# Designing a nanobody against a copper A domain

The target is a cytochrome oxidase subunit II copper A binding domain-containing protein from Acidobacteriota: MLQRLAATCWAGLAVQPAPEPAGRRSFTITARKYAFEPEVIDVRRNDVVRLTITSADIAHSFTVDAYRIQKRIPPGGSVTFEFRADEVGRFPFYCSMRADEGCQEMQGELIVR

The starting nanobody, numbered sequentially rather than by an antibody scheme, is: EVQLVESGGGLVQPGRSLTLSCAASGFTISSYYMGWYRQAPGKQRELVAAIDGGSTYYADSVKGRFTISRDNAKNSIYLQMNSLRPEDTALYYCAAISGEIDDGYPYWGQGTQVTVSS

Predicted complex (target, then binder):
Amino acid sequence: MLQRLAATCWAGLAVQPAPEPAGRRSFTITARKYAFEPEVIDVRRNDVVRLTITSADIAHSFTVDAYRIQKRIPPGGSVTFEFRADEVGRFPFYCSMRADEGCQEMQGELIVR
Amino acid sequence: EVQLVESGGGLVQPGRSLTLSCAASGFTISSYYMGWYRQAPGKQRELVAAIDGGSTYYADSVKGRFTISRDNAKNSIYLQMNSLRPEDTALYYCAAISGEIDDGYPYWGQGTQVTVSS
Repeated sequence: MLQRLAATCWAGLAVQPAPEPAGRRSFTITARKYAFEPEVIDVRRNDVVRLTITSADIAHSFTVDAYRIQKRIPPGGSVTFEFRADEVGRFPFYCSMRADEGCQEMQGELIVR
Repeated sequence: EVQLVESGGGLVQPGRSLTLSCAASGFTISSYYMGWYRQAPGKQRELVAAIDGGSTYYADSVKGRFTISRDNAKNSIYLQMNSLRPEDTALYYCAAISGEIDDGYPYWGQGTQVTVSS
């Protein structure tokens, strides 16, 4: 039987999408008054994540306390950096500039599975 | 001690120009995101113009009329305000909005009044 040549009784019991190949993921986040888009970044444990944060207007900041990330994005500019998603969980990211109350309301979530 | 001291405000007729100056002491402005805010009576304070390295920002209401500049040697920023309108009447504040550490406190000047009477 051709199905038996591989001797696989695979995960047909649950329809789970195959995980993307591990290693590297890239995202672009646009910051504008007063939101991040997208607001959710979902990655796998131990991915090397490349983020580009772009400002559409004023300067913004991008802060993820759990990963000790703090970046200022200049007005109309961008910043690109990498980190390894080595801690599983759900971690807020936010704008932390104190001069701008709207910035401090900007939030999103980094999900590491 | 950190200080920001604004100067150059005044009463002017519509269509005229003013240059605001802000001298900083107690820190070096070259690594700061610096800006000019304004607040009219009964309104929220708004960012008018800002400069961070080579990048600038202008509010839509002032684009083409206002120019921010920085002189690191004088530890100062400036706001050239051309074609002034009554709607530009406000108290104008210099600010050191953010340094290298995003969670630092912003520094504010006491403000300089600009009044454009029609």

Every structure and outcome here is computed, and none is measured.

## Around the three binding loops

Is the binder's Y57L mutant predicted to strengthen or weaken binding? It is predicted to weaken it greatly. In CDR2, Y57 rests against target D57, I58 and P75, and with leucine the binder has no reliable placement. A broad ring probably covers this patch better than a short, branched chain. The parent sequence, meaning the best design so far, changes only when a mutant improves on it.

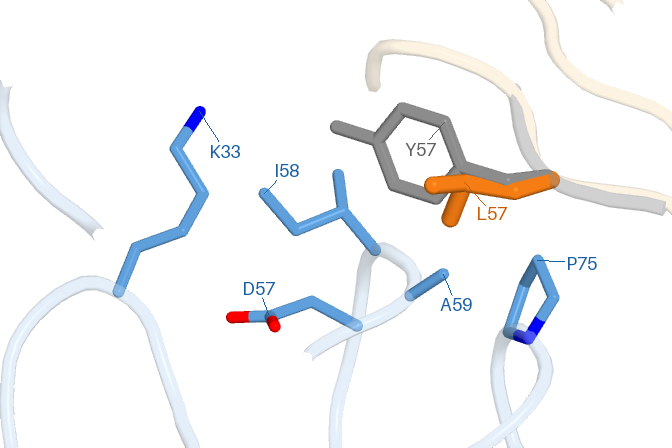
Y57L is overlaid on the parent pose near target D57, I58 and P75, with the old side chain gray, the new one orange and the target blue. Throughout, dashed lines are the polar contacts of just the one model drawn; a bond that most other predictions lack is treated as absent in the text.

True or false: would I97M/D102Q boost predicted affinity? False; it goes down. Both CDR3 residues start with only glancing contacts, I97 at target A99 and D102 around target Q70 and S96. The mutant's pose is uncertain, and such light contacts do not explain the loss.

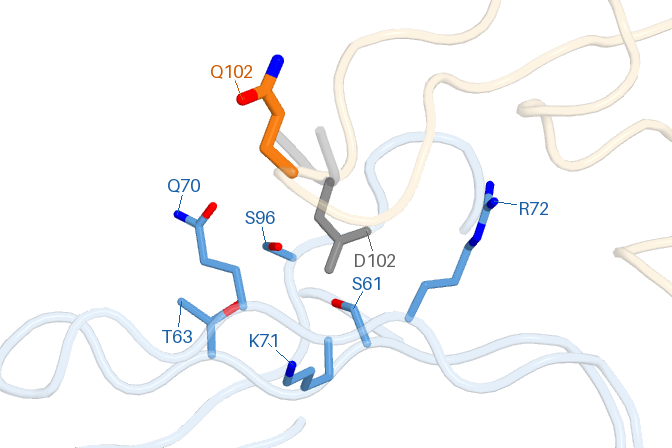
D102Q is shown near target S61, T63, Q70 and S96.

Judge D52L/I97E: does predicted binding drop? Yes, it drops, and no dependable pose emerges. Binder D52 forms a salt bridge with target R72 and touches target P74. Leucine cannot pair with that positive charge, a plausible cost, although either replacement could be responsible.

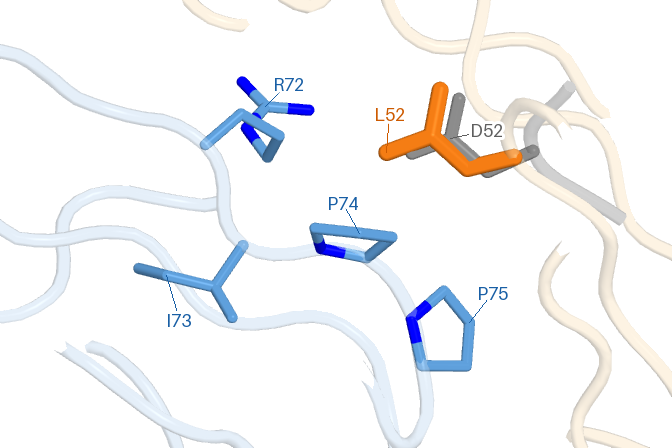
D52L is shown beside target R72 and P74.

Would ordering D52E be expected to give us a better binder? No, an equivalent one, so D52 stays. Glutamate keeps the salt bridge to target R72 and the contact with P74. Binder S55 gains a hydrogen bond to the backbone of target P75, while binder Y33 loses contact with that proline and binder G99 loses its backbone hydrogen bond to R72. The longer acid seems tolerable because the charge pairing survives.

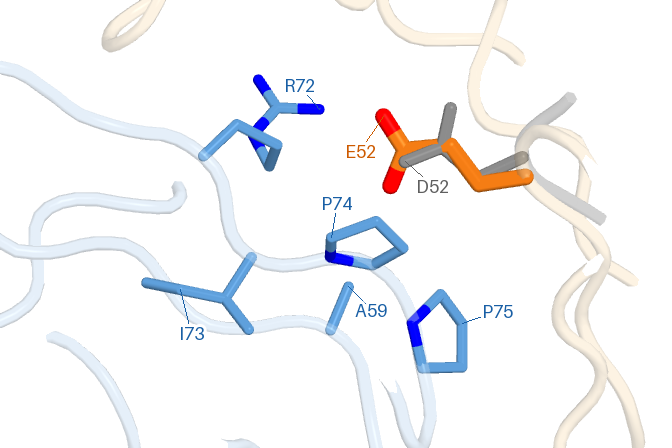
D52E appears with target R72, P74 and P75.

Does Y33A weaken or strengthen modelled binding? It weakens it sharply, leaving the pose unresolved. In CDR1, Y33 nestles among target A59, R72, P75 and M97 and hydrogen-bonds to the A59 backbone. Alanine presumably leaves that space empty.

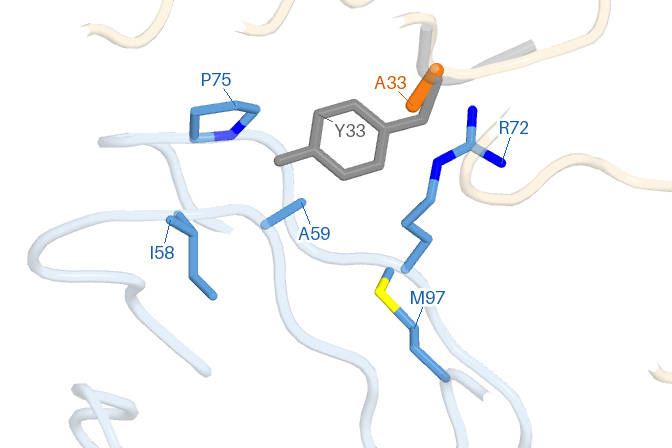
Y33A is overlaid on the parent pose among target A59, R72, P75 and M97.

Is Y105Q/P106F predicted to strengthen or weaken binding? It is predicted to weaken it severely, with no trustworthy pose. Binder Y105 lies against target R98 and hydrogen-bonds to it, while binder P106 meets target R98 and A99. Losing the tyrosine ring or proline's restraint on the loop could matter, and the pair cannot tell us which.

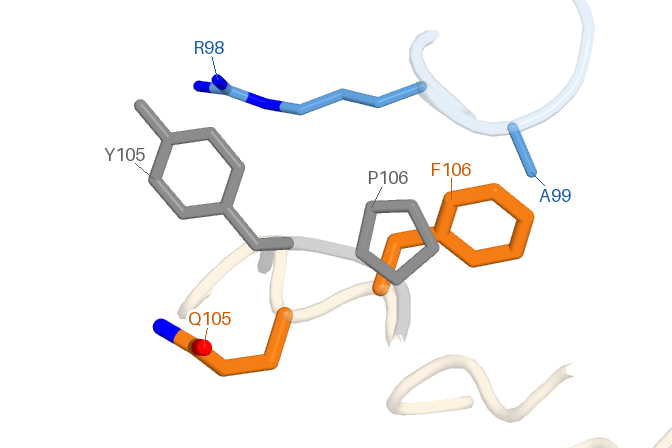
Y105Q/P106F is overlaid on the parent pose beside target R98 and A99.

True or false: would G99I raise computed affinity? False; it falls steeply, and the binder cannot be placed with confidence. Binder G99 hydrogen-bonds to target R72 through its backbone. A bulky, branched side chain may crowd the loop or prevent a bend that glycine allows.

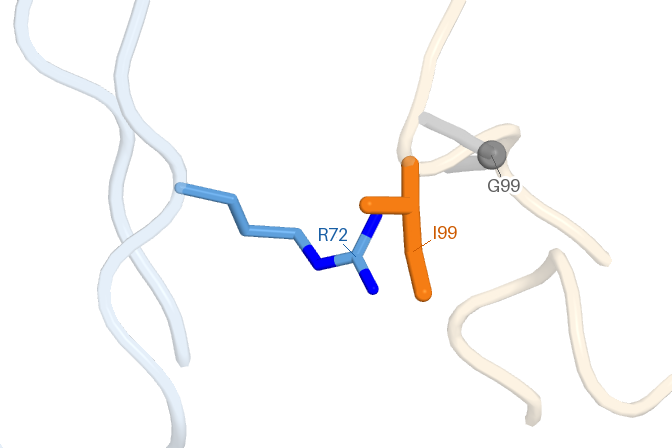
G99I is overlaid on the parent pose next to target R72.

Judge Y33W: does predicted binding drop? Yes, it drops a long way, and the pose becomes uncertain. Tryptophan is aromatic too, but it is larger and lacks tyrosine's hydroxyl. Since alanine also fares badly, the space between target A59, R72 and M97 seems to need a close fit.

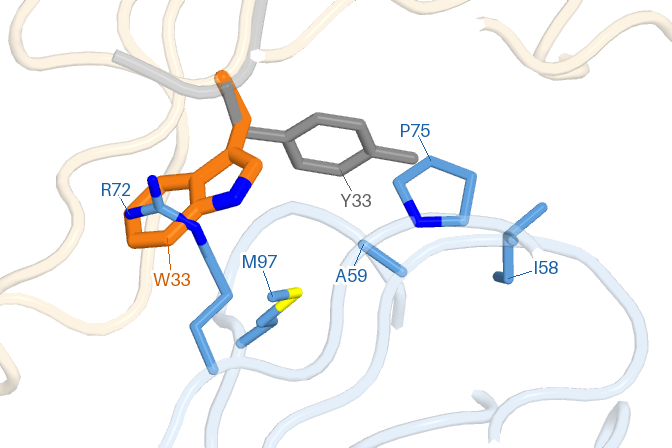
Y33W is overlaid on the parent pose among target A59, R72 and M97.

Would ordering S55Y be expected to give us a better binder? Yes, a better one, and it becomes the parent sequence. In CDR2, serine only grazes target P74 and P75, whereas tyrosine lies against target P74 and G77. Proline and glycine offer a ring and exposed backbone on which an aromatic side chain can rest. That gain apparently outweighs the loss of packing between binder Y105 and target R98.

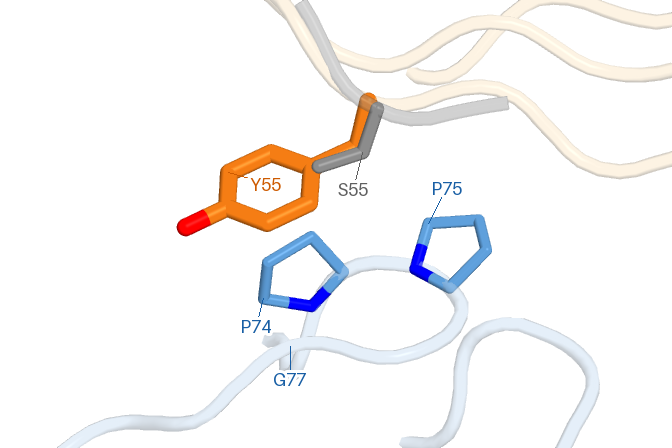
S55Y is shown with target P74, P75 and G77.

Does Y33F/Y57R weaken or strengthen modelled binding? It weakens it greatly, and no clear pose remains. Phenylalanine removes the hydroxyl that bonds to the backbone of target A59, while arginine puts a flexible, charged chain where a ring covers target I58 and P75. Either could hurt, so this does not establish that the hydroxyl is essential.

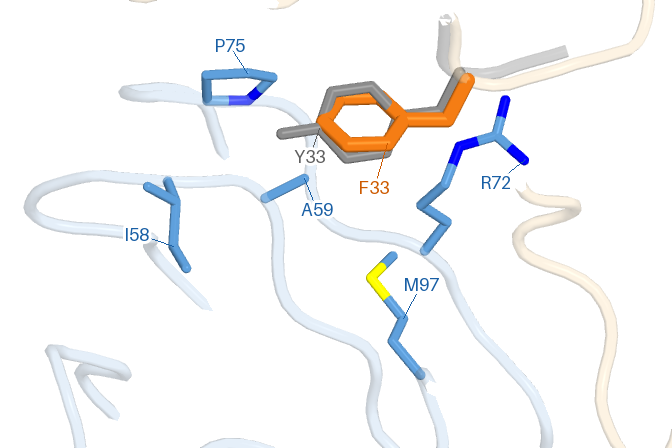
Y33F is overlaid on the parent pose near target A59, R72 and M97.

## CDR3 and the target surface around Q70 and R98

Is I97E/E100D predicted to strengthen or weaken binding? It is predicted to strengthen it greatly, and both replacements join the parent sequence. Where I97 merely brushes target A99, E97 lies against target M97 and R98 and hydrogen-bonds to the backbone of R98 and A99. A carboxylate is well suited to accepting bonds from backbone amides. Binder position 100 trades a faint contact with target R72 for a closer one with Q70.

The pose also shifts. Binder D52 settles against target R72, binder Y55 reaches target G76, and binder G99 moves its backbone hydrogen bond from target R72 to S96. Binder Y33 loses contact with target P75, and binder D102 loses its backbone bond to target Q70. The gain belongs to the pair, though it hints that leucine is the liability in D52L/I97E.

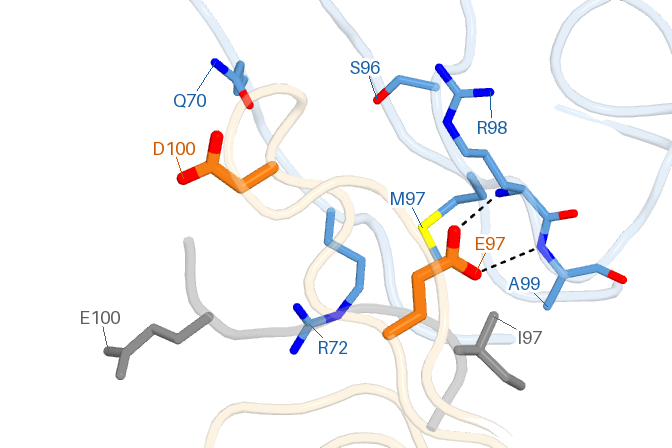
I97E/E100D is shown with target Q70, R72, M97, R98 and A99.

True or false: would E97V boost predicted affinity? False; it goes down. Valine still touches target M97 and makes a backbone hydrogen bond to target R72, but it lacks glutamate's bonds to the target backbone. New backbone bonds from binder D102, D103 and G104 come alongside lost contacts at binder D52 and G99. The net loss suggests that the carboxylate itself contributes.

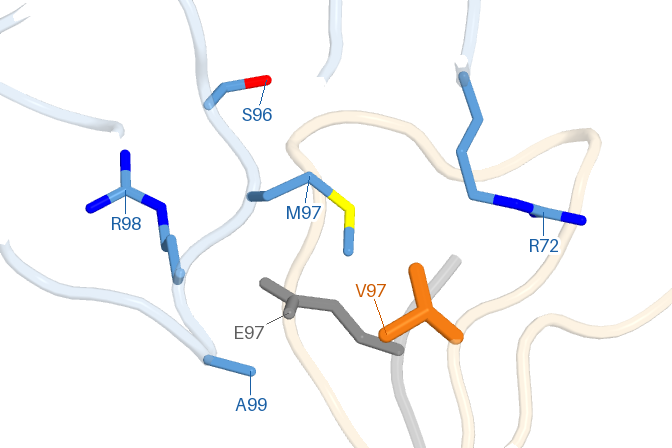
E97V appears beside target R72, M97, R98 and A99.

Judge Y105S: does predicted binding drop? No, it climbs, and S105 is carried forward. In this parent sequence, Y105 leans on target R98, whereas S105 hydrogen-bonds to it through the backbone. The smaller side chain may let the loop settle more comfortably against the arginine, making the ring dispensable here.

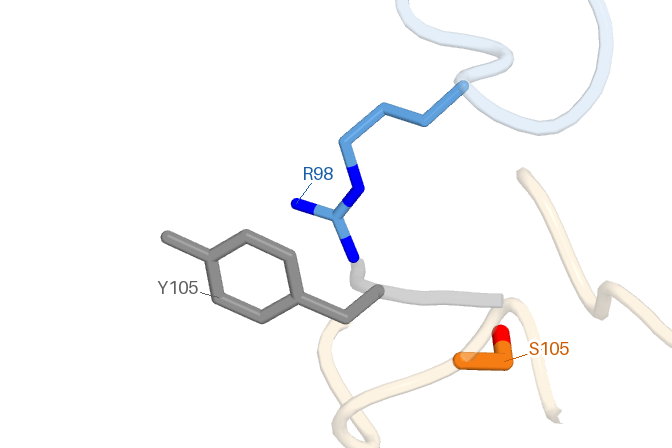
Y105S is shown beside target R98.

Would ordering G99A be expected to give us a better binder? No, a worse one. The backbone of binder G99 now hydrogen-bonds to target Q70, while alanine only skims target Q70 and R72. Neighbouring binder S98 also loses its backbone bond to R72, so even a methyl group seems to disturb this stretch.

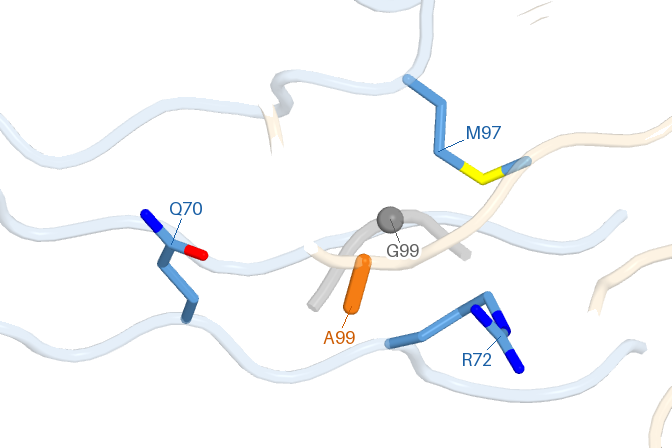
G99A appears with target Q70, R72 and M97.

## The surface around target I58, R72 and P75

Does Y57N weaken or strengthen modelled binding? It weakens it sharply, and the binder's placement is left in doubt. Small, polar asparagine probably cannot span target D57, I58 and P75 as tyrosine does. Together with the leucine result, this points to a need for the broad ring.

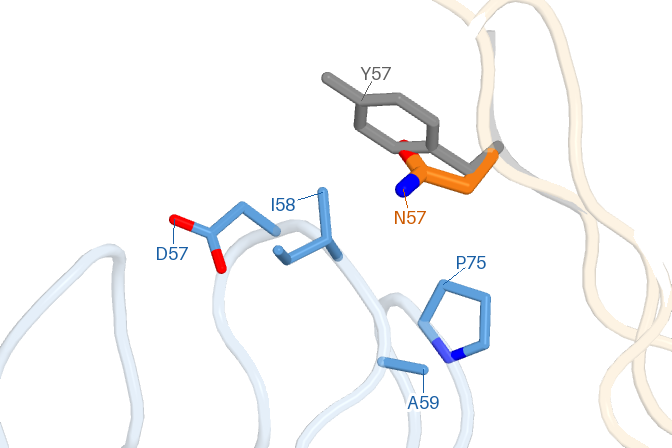
Y57N is overlaid on the parent pose near target D57, I58 and P75.

Is Y33W/I101M predicted to strengthen or weaken binding? It is predicted to weaken it greatly. Tryptophan keeps tyrosine's contacts with target A59, R72 and M97 and adds A99. Binder position 101 goes from grazing target Q70 to resting on target Y94 and S96. These contacts do not explain the loss, but Y33W is suspect because it also fares badly alone.

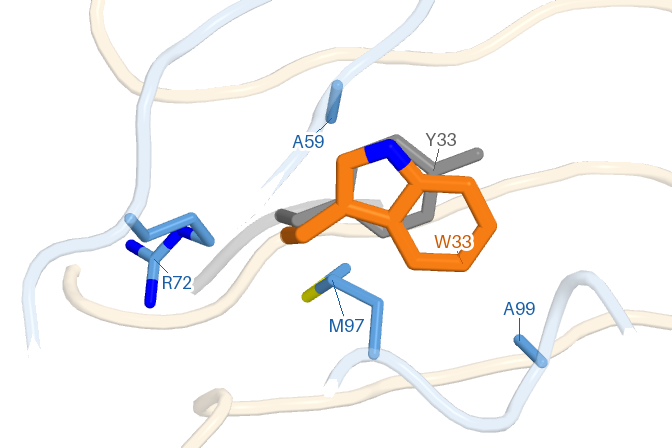
Y33W is shown among target A59, R72, M97 and A99.

True or false: would Y55S/S98P raise computed affinity? False; it falls steeply. Binder Y55 covers the target loop from P74 to G77, whereas serine reaches only P75. Proline at binder position 98 loses the backbone hydrogen bond to target R72, and binder S105 loses its bond to target R98. Reduced coverage and proline's rigid backbone may both contribute.

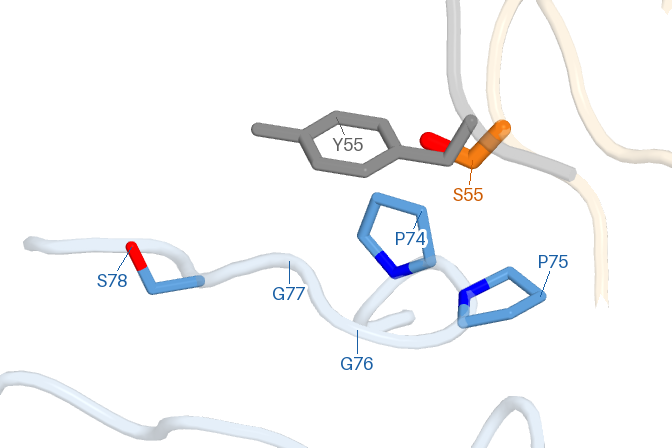
Y55S appears beside target P74, P75, G76 and G77.

Judge D52M/P106D: does predicted binding drop? Yes, it drops severely, with no reliable pose. Methionine cannot keep the salt bridge to target R72, and aspartate removes the proline ring that meets target R98 and A99. Both are plausible costs, and their shares are unknown.

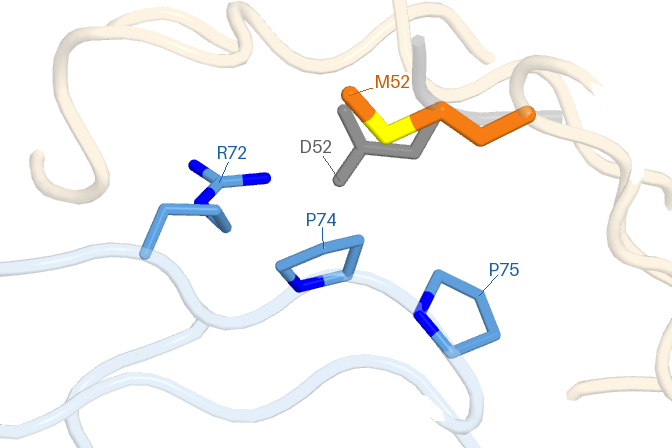
D52M is shown near target R72, P74 and P75.

Would ordering G99T be expected to give us a better binder? No, a worse one. Threonine keeps the backbone hydrogen bond to target Q70 and adds contact with target R72, but binder S98 again loses its bond to R72. With isoleucine, alanine and threonine all losing ground, glycine's small size or flexibility seems to matter.

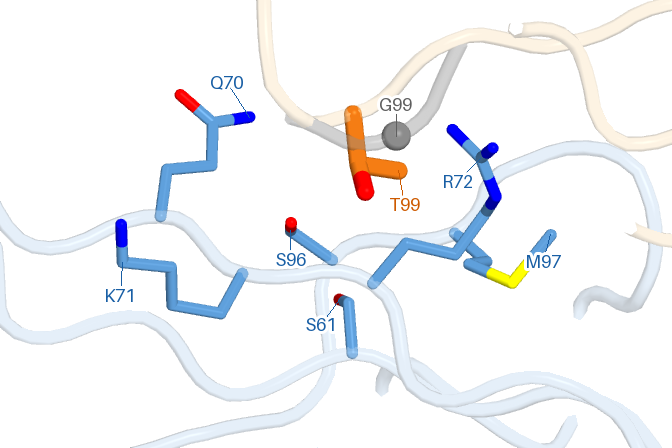
G99T appears with target Q70, R72, S96 and M97.

## The whole interface

The best design carries S55Y/I97E/E100D/Y105S and is predicted to bind far better than the start, with a confidently modelled interface. Its sequence is: EVQLVESGGGLVQPGRSLTLSCAASGFTISSYYMGWYRQAPGKQRELVAAIDGGYTYYADSVKGRFTISRDNAKNSIYLQMNSLRPEDTALYYCAAESGDIDDGSPYWGQGTQVTVSS

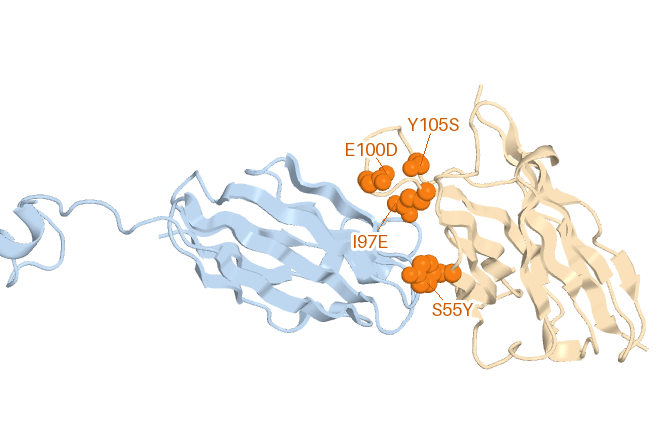
The final complex shows the target in pale blue and the binder in pale orange, with side chains that differ from the start as orange spheres.

What does this target want from a binder? The predictions favor tyrosines at binder positions 33, 55 and 57. Y33 fits among target A59, R72 and M97, Y55 covers the target loop from P74 to G77, and Y57 lies over target D57, I58 and P75.

They also favor well-placed acids. Aspartate or glutamate at binder position 52 pairs with target R72, and glutamate at binder position 97 bonds to the backbone of target R98 and A99. Binder D100 also forms a salt bridge with R72 in the final model, though it is never tested alone.

Elsewhere in CDR3, the predictions favor small residues that bond through the backbone: S98 to target R72, G99 to target Q70 and S105 to target R98. Binder P106 rests on target R98 and A99 and seems worth keeping, although it and S98 are replaced only in pairs.

The predictions argue against shrinking or enlarging binder Y33, removing the ring at 57, adding a side chain at 99, or giving up the acid at 97 and probably the one at 52. Extra contacts alone do not guarantee better predicted binding.